The target is 8-oxo-dGTP diphosphatase from Akkermansia.

Target sequence: MRRLPAGQSRRTPGQDRTHRLRRPGYGNPHHQPAYPGFSRTMNTLDVCCALIELPAARGPLLLGAKKKTGQSNGLLYEFPGGKVEPGENARHAVIREIREELGCPVFPVRMLTPVRHREPERIIRLIPFLCRLELCALPRPLEHENLGFFSRRTLEELPWAPADRLVLKEWLEEHR

Starting binder: MADFLDISEEAYDKIKKNPELVEELRKAADENNIAKIQALLVMKFGDEIDFDDEKVPTLEEVREFVESVQ

This is the structural model for those sequences.
Amino acid sequence: MRRLPAGQSRRTPGQDRTHRLRRPGYGNPHHQPAYPGFSRTMNTLDVCCALIELPAARGPLLLGAKKKTGQSNGLLYEFPGGKVEPGENARHAVIREIREELGCPVFPVRMLTPVRHREPERIIRLIPFLCRLELCALPRPLEHENLGFFSRRTLEELPWAPADRLVLKEWLEEHR
Amino acid sequence: MADFLDISEEAYDKIKKNPELVEELRKAADENNIAKIQALLVMKFGDEIDFDDEKVPTLEEVREFVESVQ
């Protein structure tokens, strides 16, 4: 006998928040612990990233950048980018960061949906931009172990940094 | 042909007959820059080239391809 996947058939299949933190279920439920991860006053760090497309025969490929061994999340893939500086808008930040990290200009075409990712000391708001390259200035791995353009299927299999996988999900849905 | 790339004999011959492209491919391979190699090929050949969508290319595969066109 086969059980129906009831959650899939009628409600909130995208409501899976299994990684959200739970409060301690024991002790003093009325006192707030001094844990930065649960405070609404946690600092939010704005980080931009670039989804750089390369048009190809079976649809666009997307640039993935493999982080160097010994860095945080070493050997995971990320979309290149970096912190938005005080007084800087995220669009200018992504252009600046890509020039620093890849040595090339990019042209942000539109912003995708920002995502939030909780770290122990802060919340990261990742602000993604869909970007185009110029023919005359191609990316170089100035700060990464390597760079590659990957198909939709390969993108799904790569070991992405956690926030970047959330950003990738929107792009994959748009390019089926 | 290379495992990471689906390319016609005609397009392959066009690469071999383009010394500027071959030199750019060689420089990119020396830099371990797979993305640049992919972009150079797409810019020159567009729809005449396709990349294997089930495989992450290795530096060895890319270098072997670049050697083969020199």

All structures and binding outcomes here were predicted by computer rather than measured.

The first mutant carried K36A, in the binder's third helix, and the replacement was expected to help. The lysine had rested against the target's L138, whereas alanine only grazed L138 and P139, and the binder's A39 also eased away from L138. Lighter contact does not explain a gain, though a long, charged side chain may have been an awkward neighbor for leucine. This mutant became the incumbent, the design on which further changes were made.

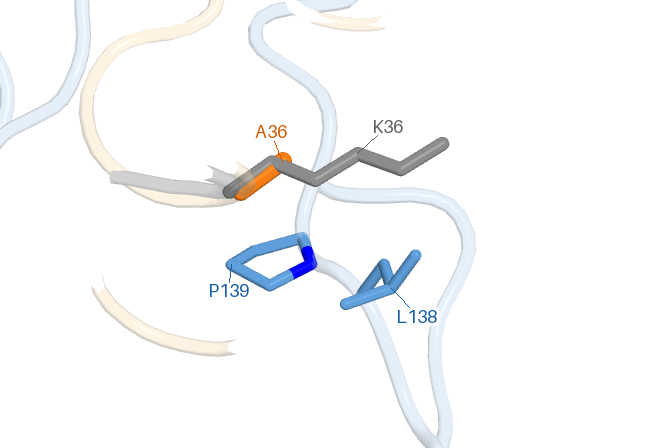
K36A beside the target's L138 and P139, with the old side chain in gray, the new one in orange and target residues in blue. Dashes in these pictures mark polar contacts in a single prediction; the text counts only contacts that most of the models share.

I49Y, in a binder loop, made no appreciable difference to predicted binding. Tyrosine, like isoleucine, only skimmed the target's A57. Elsewhere, binder residues A36, D52 and D53 gained contacts with the target's L138, R58 and F150, respectively. Meanwhile, the binder's F51 left target L61, its V56 left target T154, and its D53 lost a backbone hydrogen bond to target S151. These shifts may have canceled out, and the incumbent stayed.

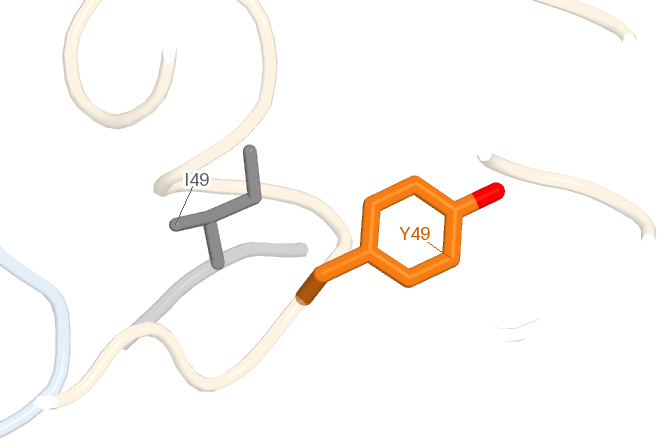
I49Y, with no target residue near enough to be drawn.

In the second helix, E24D was expected neither to help nor to hurt. Glutamate had brushed the target's L138, and the shorter aspartate made no lasting contact, suggesting that this touch mattered little. The replacement was not kept.

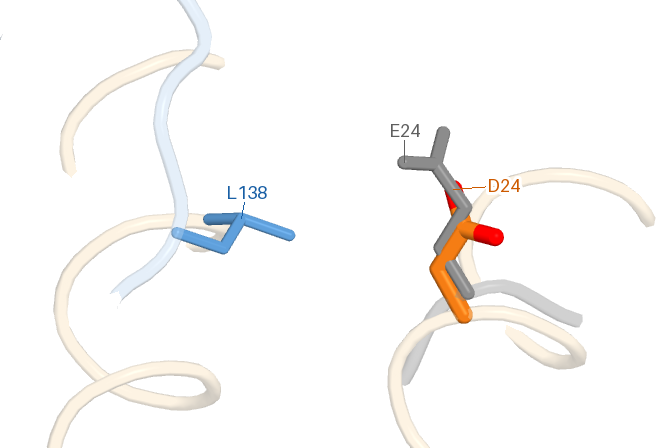
E24D and the target's L138.

The next mutant combined A35Y in the third helix with D50Q and D52R in the loop. Together they were expected to hurt badly, and the binder could no longer be placed reliably on the target. In the incumbent, A35 nestled against the target's L147, G148 and F149, with a hydrogen bond joining its backbone to that of L147. Such a close approach probably leaves little room for tyrosine. The mutant also gave up the charge behind D50's salt bridge to target R58, so the blame could not be assigned to one replacement. All were discarded.

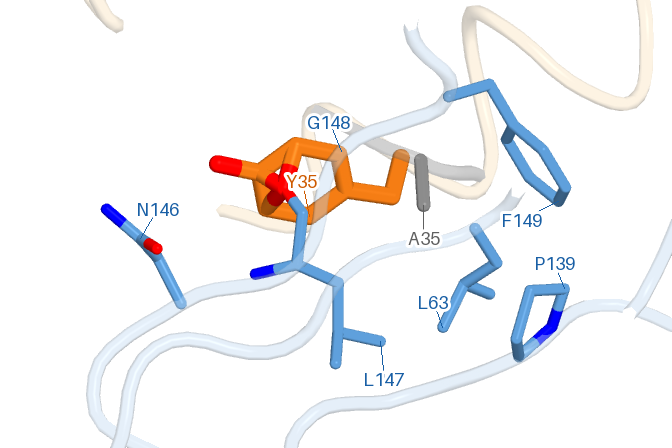
A35Y among the target's L63, P139 and N146 through F149.

A35E was then tried alone. It too was expected to hurt severely, and it left no trustworthy model of the complex. Changing this binder position was therefore enough to undo the predicted interface. A likely reason is that glutamate brought both bulk and a charge that prefers water into the snug space against the target's L147 to F149 strand. Alanine stayed.

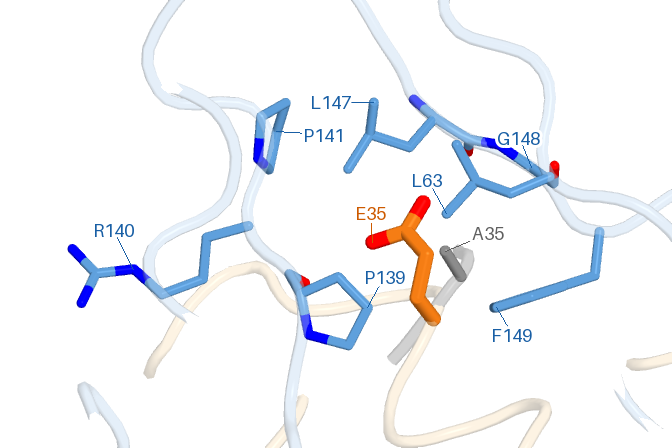
A35E with the target's L63, P139 through P141 and L147 through F149.

Pairing A36W in the third helix with E54T in the loop was expected to hurt. Tryptophan restored fuller contact with the target's L138, while threonine gave up the salt bridge from binder E54 to target R153, retaining only faint contacts nearby. The binder's D53 also lost its hydrogen bond to target S151, and its V56 parted from target T154. Renewed bulk at position 36 would fit the earlier preference for alanine over lysine, but the paired replacements left the cause open. Neither was retained.

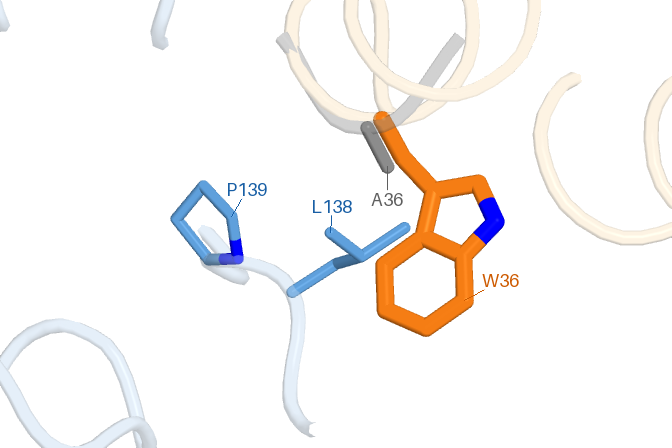
A36W next to the target's L138 and P139.

L40F, a turn farther along the third helix, was also expected to hurt. Both leucine and phenylalanine lay against the target's L138, but the mutant lost the links from binder D53 to target S151 and from binder V56 to target T154. The larger ring may have nudged the binder out of its best fit. The same links had disappeared harmlessly with I49Y, however, so they were not a full explanation. The incumbent held.

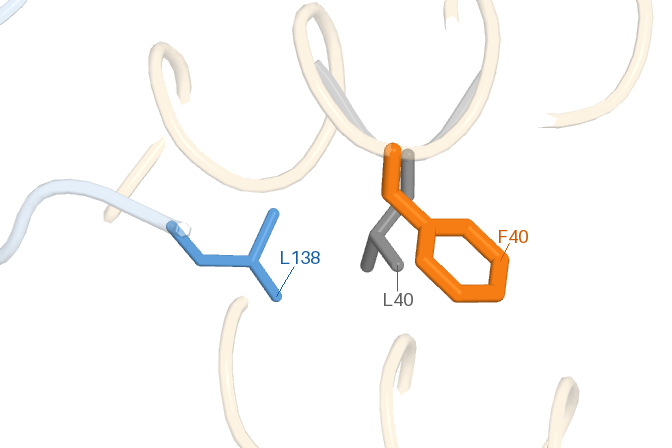
L40F alongside the target's L138.

Two loop replacements, N33S and D50E, came next, and the prediction was that they would help. Serine did what asparagine had done, hydrogen bonding to the backbone of the target's P139 and sitting against P141. Glutamate preserved the salt bridge to target R58, though not aspartate's contact with A57. In addition, the binder's E31 now met the target's R140. These conservative changes may have refined the fit while keeping the existing chemistry, although neither could be credited separately. Both entered the new incumbent.

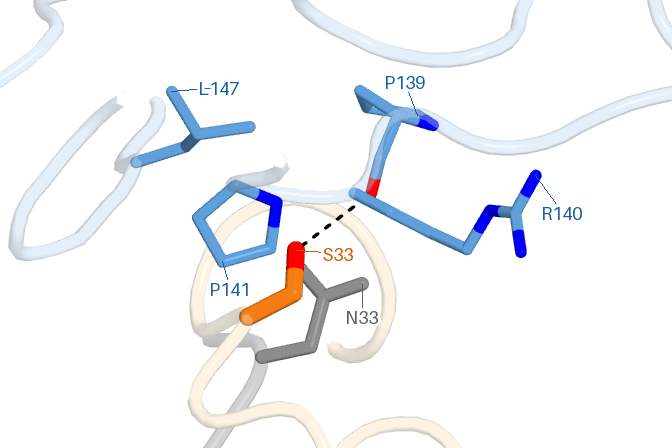
N33S near the target's P139, R140, P141 and L147.

A mutant with A2P and F4W near the binder's N terminus and D53E in the loop was expected to help further. Positions 2 and 4 had no persistent contact with the target before or after. E53 kept the backbone hydrogen bonds to the target's S151 and T154, settled against R58 and S151, and formed a salt bridge with R58. Glutamate's extra carbon plausibly gave it the reach for that arginine, though indirect effects of the other replacements could not be excluded. All three were carried forward.

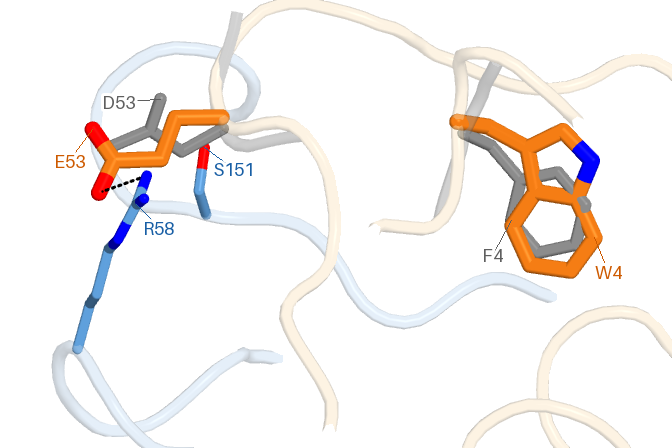
D53E and F4W, shown with the target's R58 and S151.

Taken together, the loop replacements S33E, E50G and K55E were expected to hurt. E33 gained a salt bridge to the target's R140 but lost serine's hydrogen bond to the P139 backbone, and binder E31 lost touch with R140. G50 had no side chain to lay against target R58, and E55 lost lysine's slight contact with target T154. The binder's D6 formed a salt bridge to R58 while its E53 lost one, and its I49 and F51 found new contacts at target A57 and A56. The new interactions apparently did not repay the losses, and the mutant was dropped.

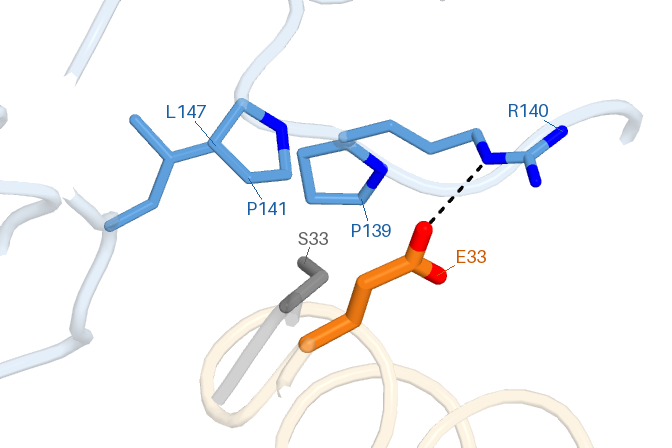
S33E with the target's P139, R140, P141 and L147.

Predicted binding was about level for a mutant combining E20K in the second helix, V42I in the third and E54K in the loop. Position 20 stayed out of the interface, and I42 added the target's A56 to valine's contact with target L54. Binder K54 replaced a salt bridge with a positive charge close to the target's positive R153. Either the added contact offset that repulsion or the bridge was worth little. The incumbent was unchanged.

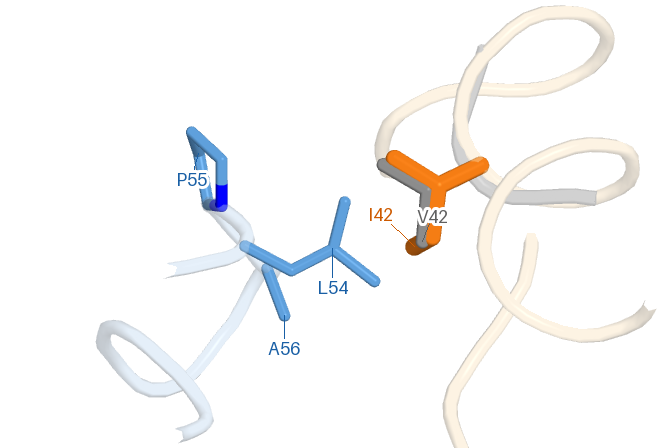
V42I beside the target's L54, P55 and A56.

With L40A, the expected effect was again neutral. Alanine scarcely reached the target's L138, but the binder's E24 now leaned on that leucine, and its E50 met target A57. Read alongside L40F, this suggested that position 40 tolerated a smaller side chain more readily than a larger one, perhaps because neighbors could compensate. Leucine was retained.

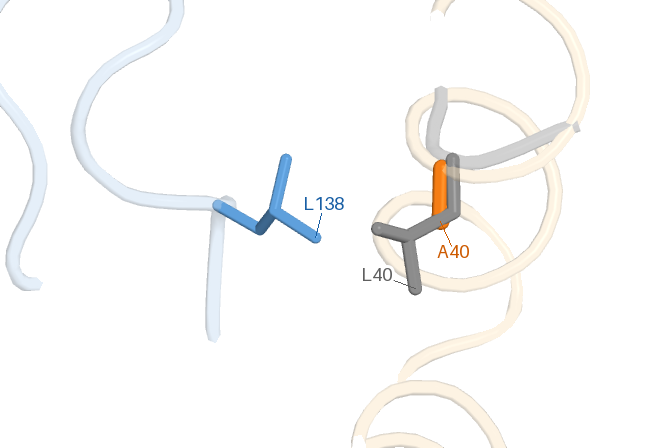
L40A and the target's L138.

The adjacent loop replacements K55L and V56W were expected to hurt. In the incumbent, V56 sat against the target's F150 and T154, and K55 lightly touched T154. In the mutant, the binder shifted, and both new residues made backbone hydrogen bonds with target R2. The third helix gained some contact, but binder F51 left target L61, and binder E53 lost its salt bridge to R58 and hydrogen bond to S151. Tryptophan may have been too large for valine's place, though it was not tested alone. The pair was set aside.

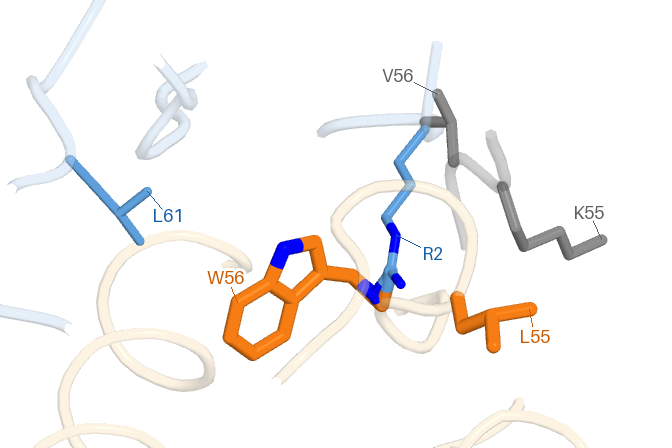
V56W and K55L with the target's R2 and L61, the incumbent overlaid on the mutant's pose.

Another mutant joined Q38R and A39E in the third helix with E50D in the loop. It was expected to hurt greatly, and no dependable binding arrangement emerged. Binder Q38 had lain against the target's F149 and hydrogen bonded to its backbone, while A39 sat just within reach of the target's L54, L133, L138 and F149. Introducing charges at this hydrophobic patch seemed a likelier cause than restoring aspartate at position 50, which earlier designs had accommodated. None of the three was adopted.

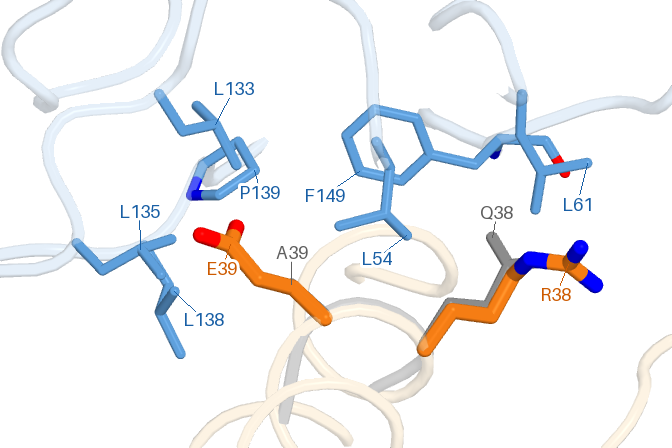
Q38R and A39E overlaid on the incumbent's pose, with target residues including L54, L133, L138 and F149.

On its own, the loop replacement E54G was expected to leave binding much as it was. Glycine surrendered the salt bridge to the target's R153 and made only glancing contact with R153 and T154. The binder's A35 picked up target P139, and its M43 traded target L135 for C136. As with the mutant containing E54K, the bridge appeared dispensable, which in hindsight cast more suspicion on A36W than on E54T. The incumbent remained.

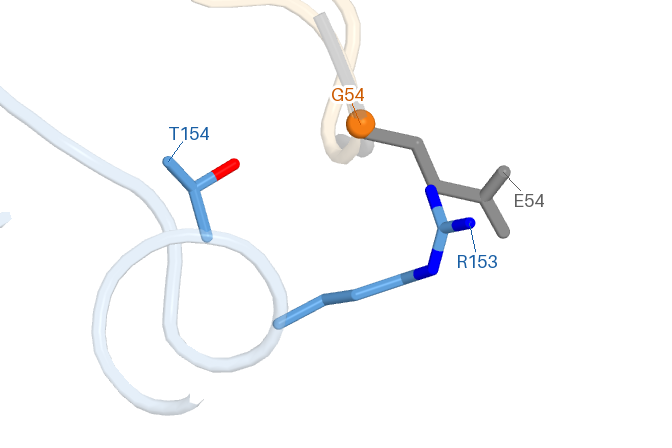
E54G near the target's R153 and T154.

E31R in the second helix, A35I in the third and V56D in the loop were jointly expected to hurt a great deal, leaving the binder's placement uncertain. Each had a plausible cost. Arginine put a positive charge where E31 had met the target's R140, branched isoleucine added bulk against the target's L147 to F149 strand, and aspartate put a charge where valine had touched target F150 and T154. The result matched those of the other mutants at position 35 without isolating that position, and the mutant was rejected.

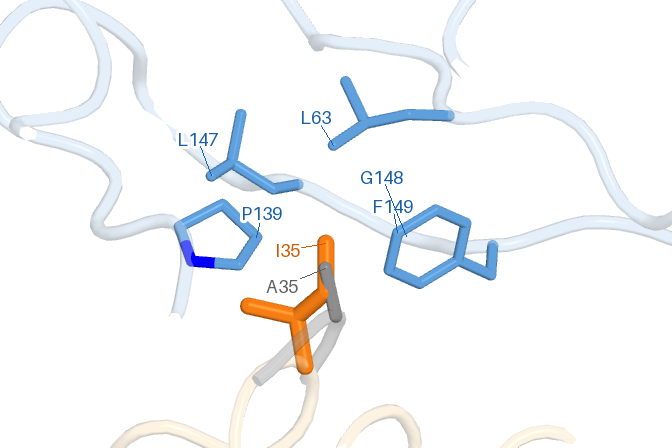
A35I among the target's L63, P139, L147, G148 and F149.

The best design overall therefore carried A2P, F4W, N33S, K36A, D50E and D53E. It was predicted to bind far better than the starting binder, with a confidently modeled interface.

Final binder: MPDWLDISEEAYDKIKKNPELVEELRKAADENSIAAIQALLVMKFGDEIEFDEEKVPTLEEVREFVESVQ

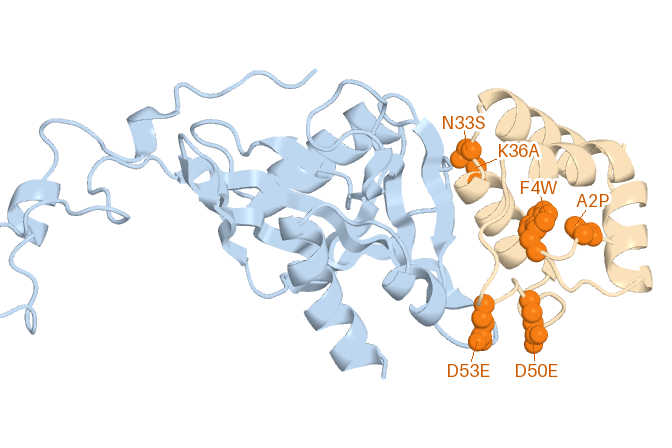
The final complex, with the target in pale blue, the binder in pale orange and side chains that differ from the start as orange spheres.

The predictions favored a binder whose third helix lay close against the target's L147 to F149 strand and the nearby leucines. Alanine at binder position 35 was the clearest preference, since every mutant with something larger there fared far worse. Alanine also beat lysine at 36. The rest of that face kept Q38 for its hydrogen bond to the target's F149 backbone, a small, uncharged A39, and hydrophobic V42 and M43 against target L54 and L135. Position 40 accepted leucine or alanine.

In the binder's loops, the favored combination had a small hydrogen bonding side chain, serine, at 33 facing the target's P139 backbone, and glutamates at 50 and 53 beside target R58, although these arrived in mutants with several replacements. Hydrophobic F51 and V56 met the target's L61 and F150, while the salt bridge from binder position 54 appeared optional. The predictions argued against a larger residue at 35 or phenylalanine at 40 and, less certainly, against bulk at 36, charges at 38 and 39, and a bulky or charged residue at 56.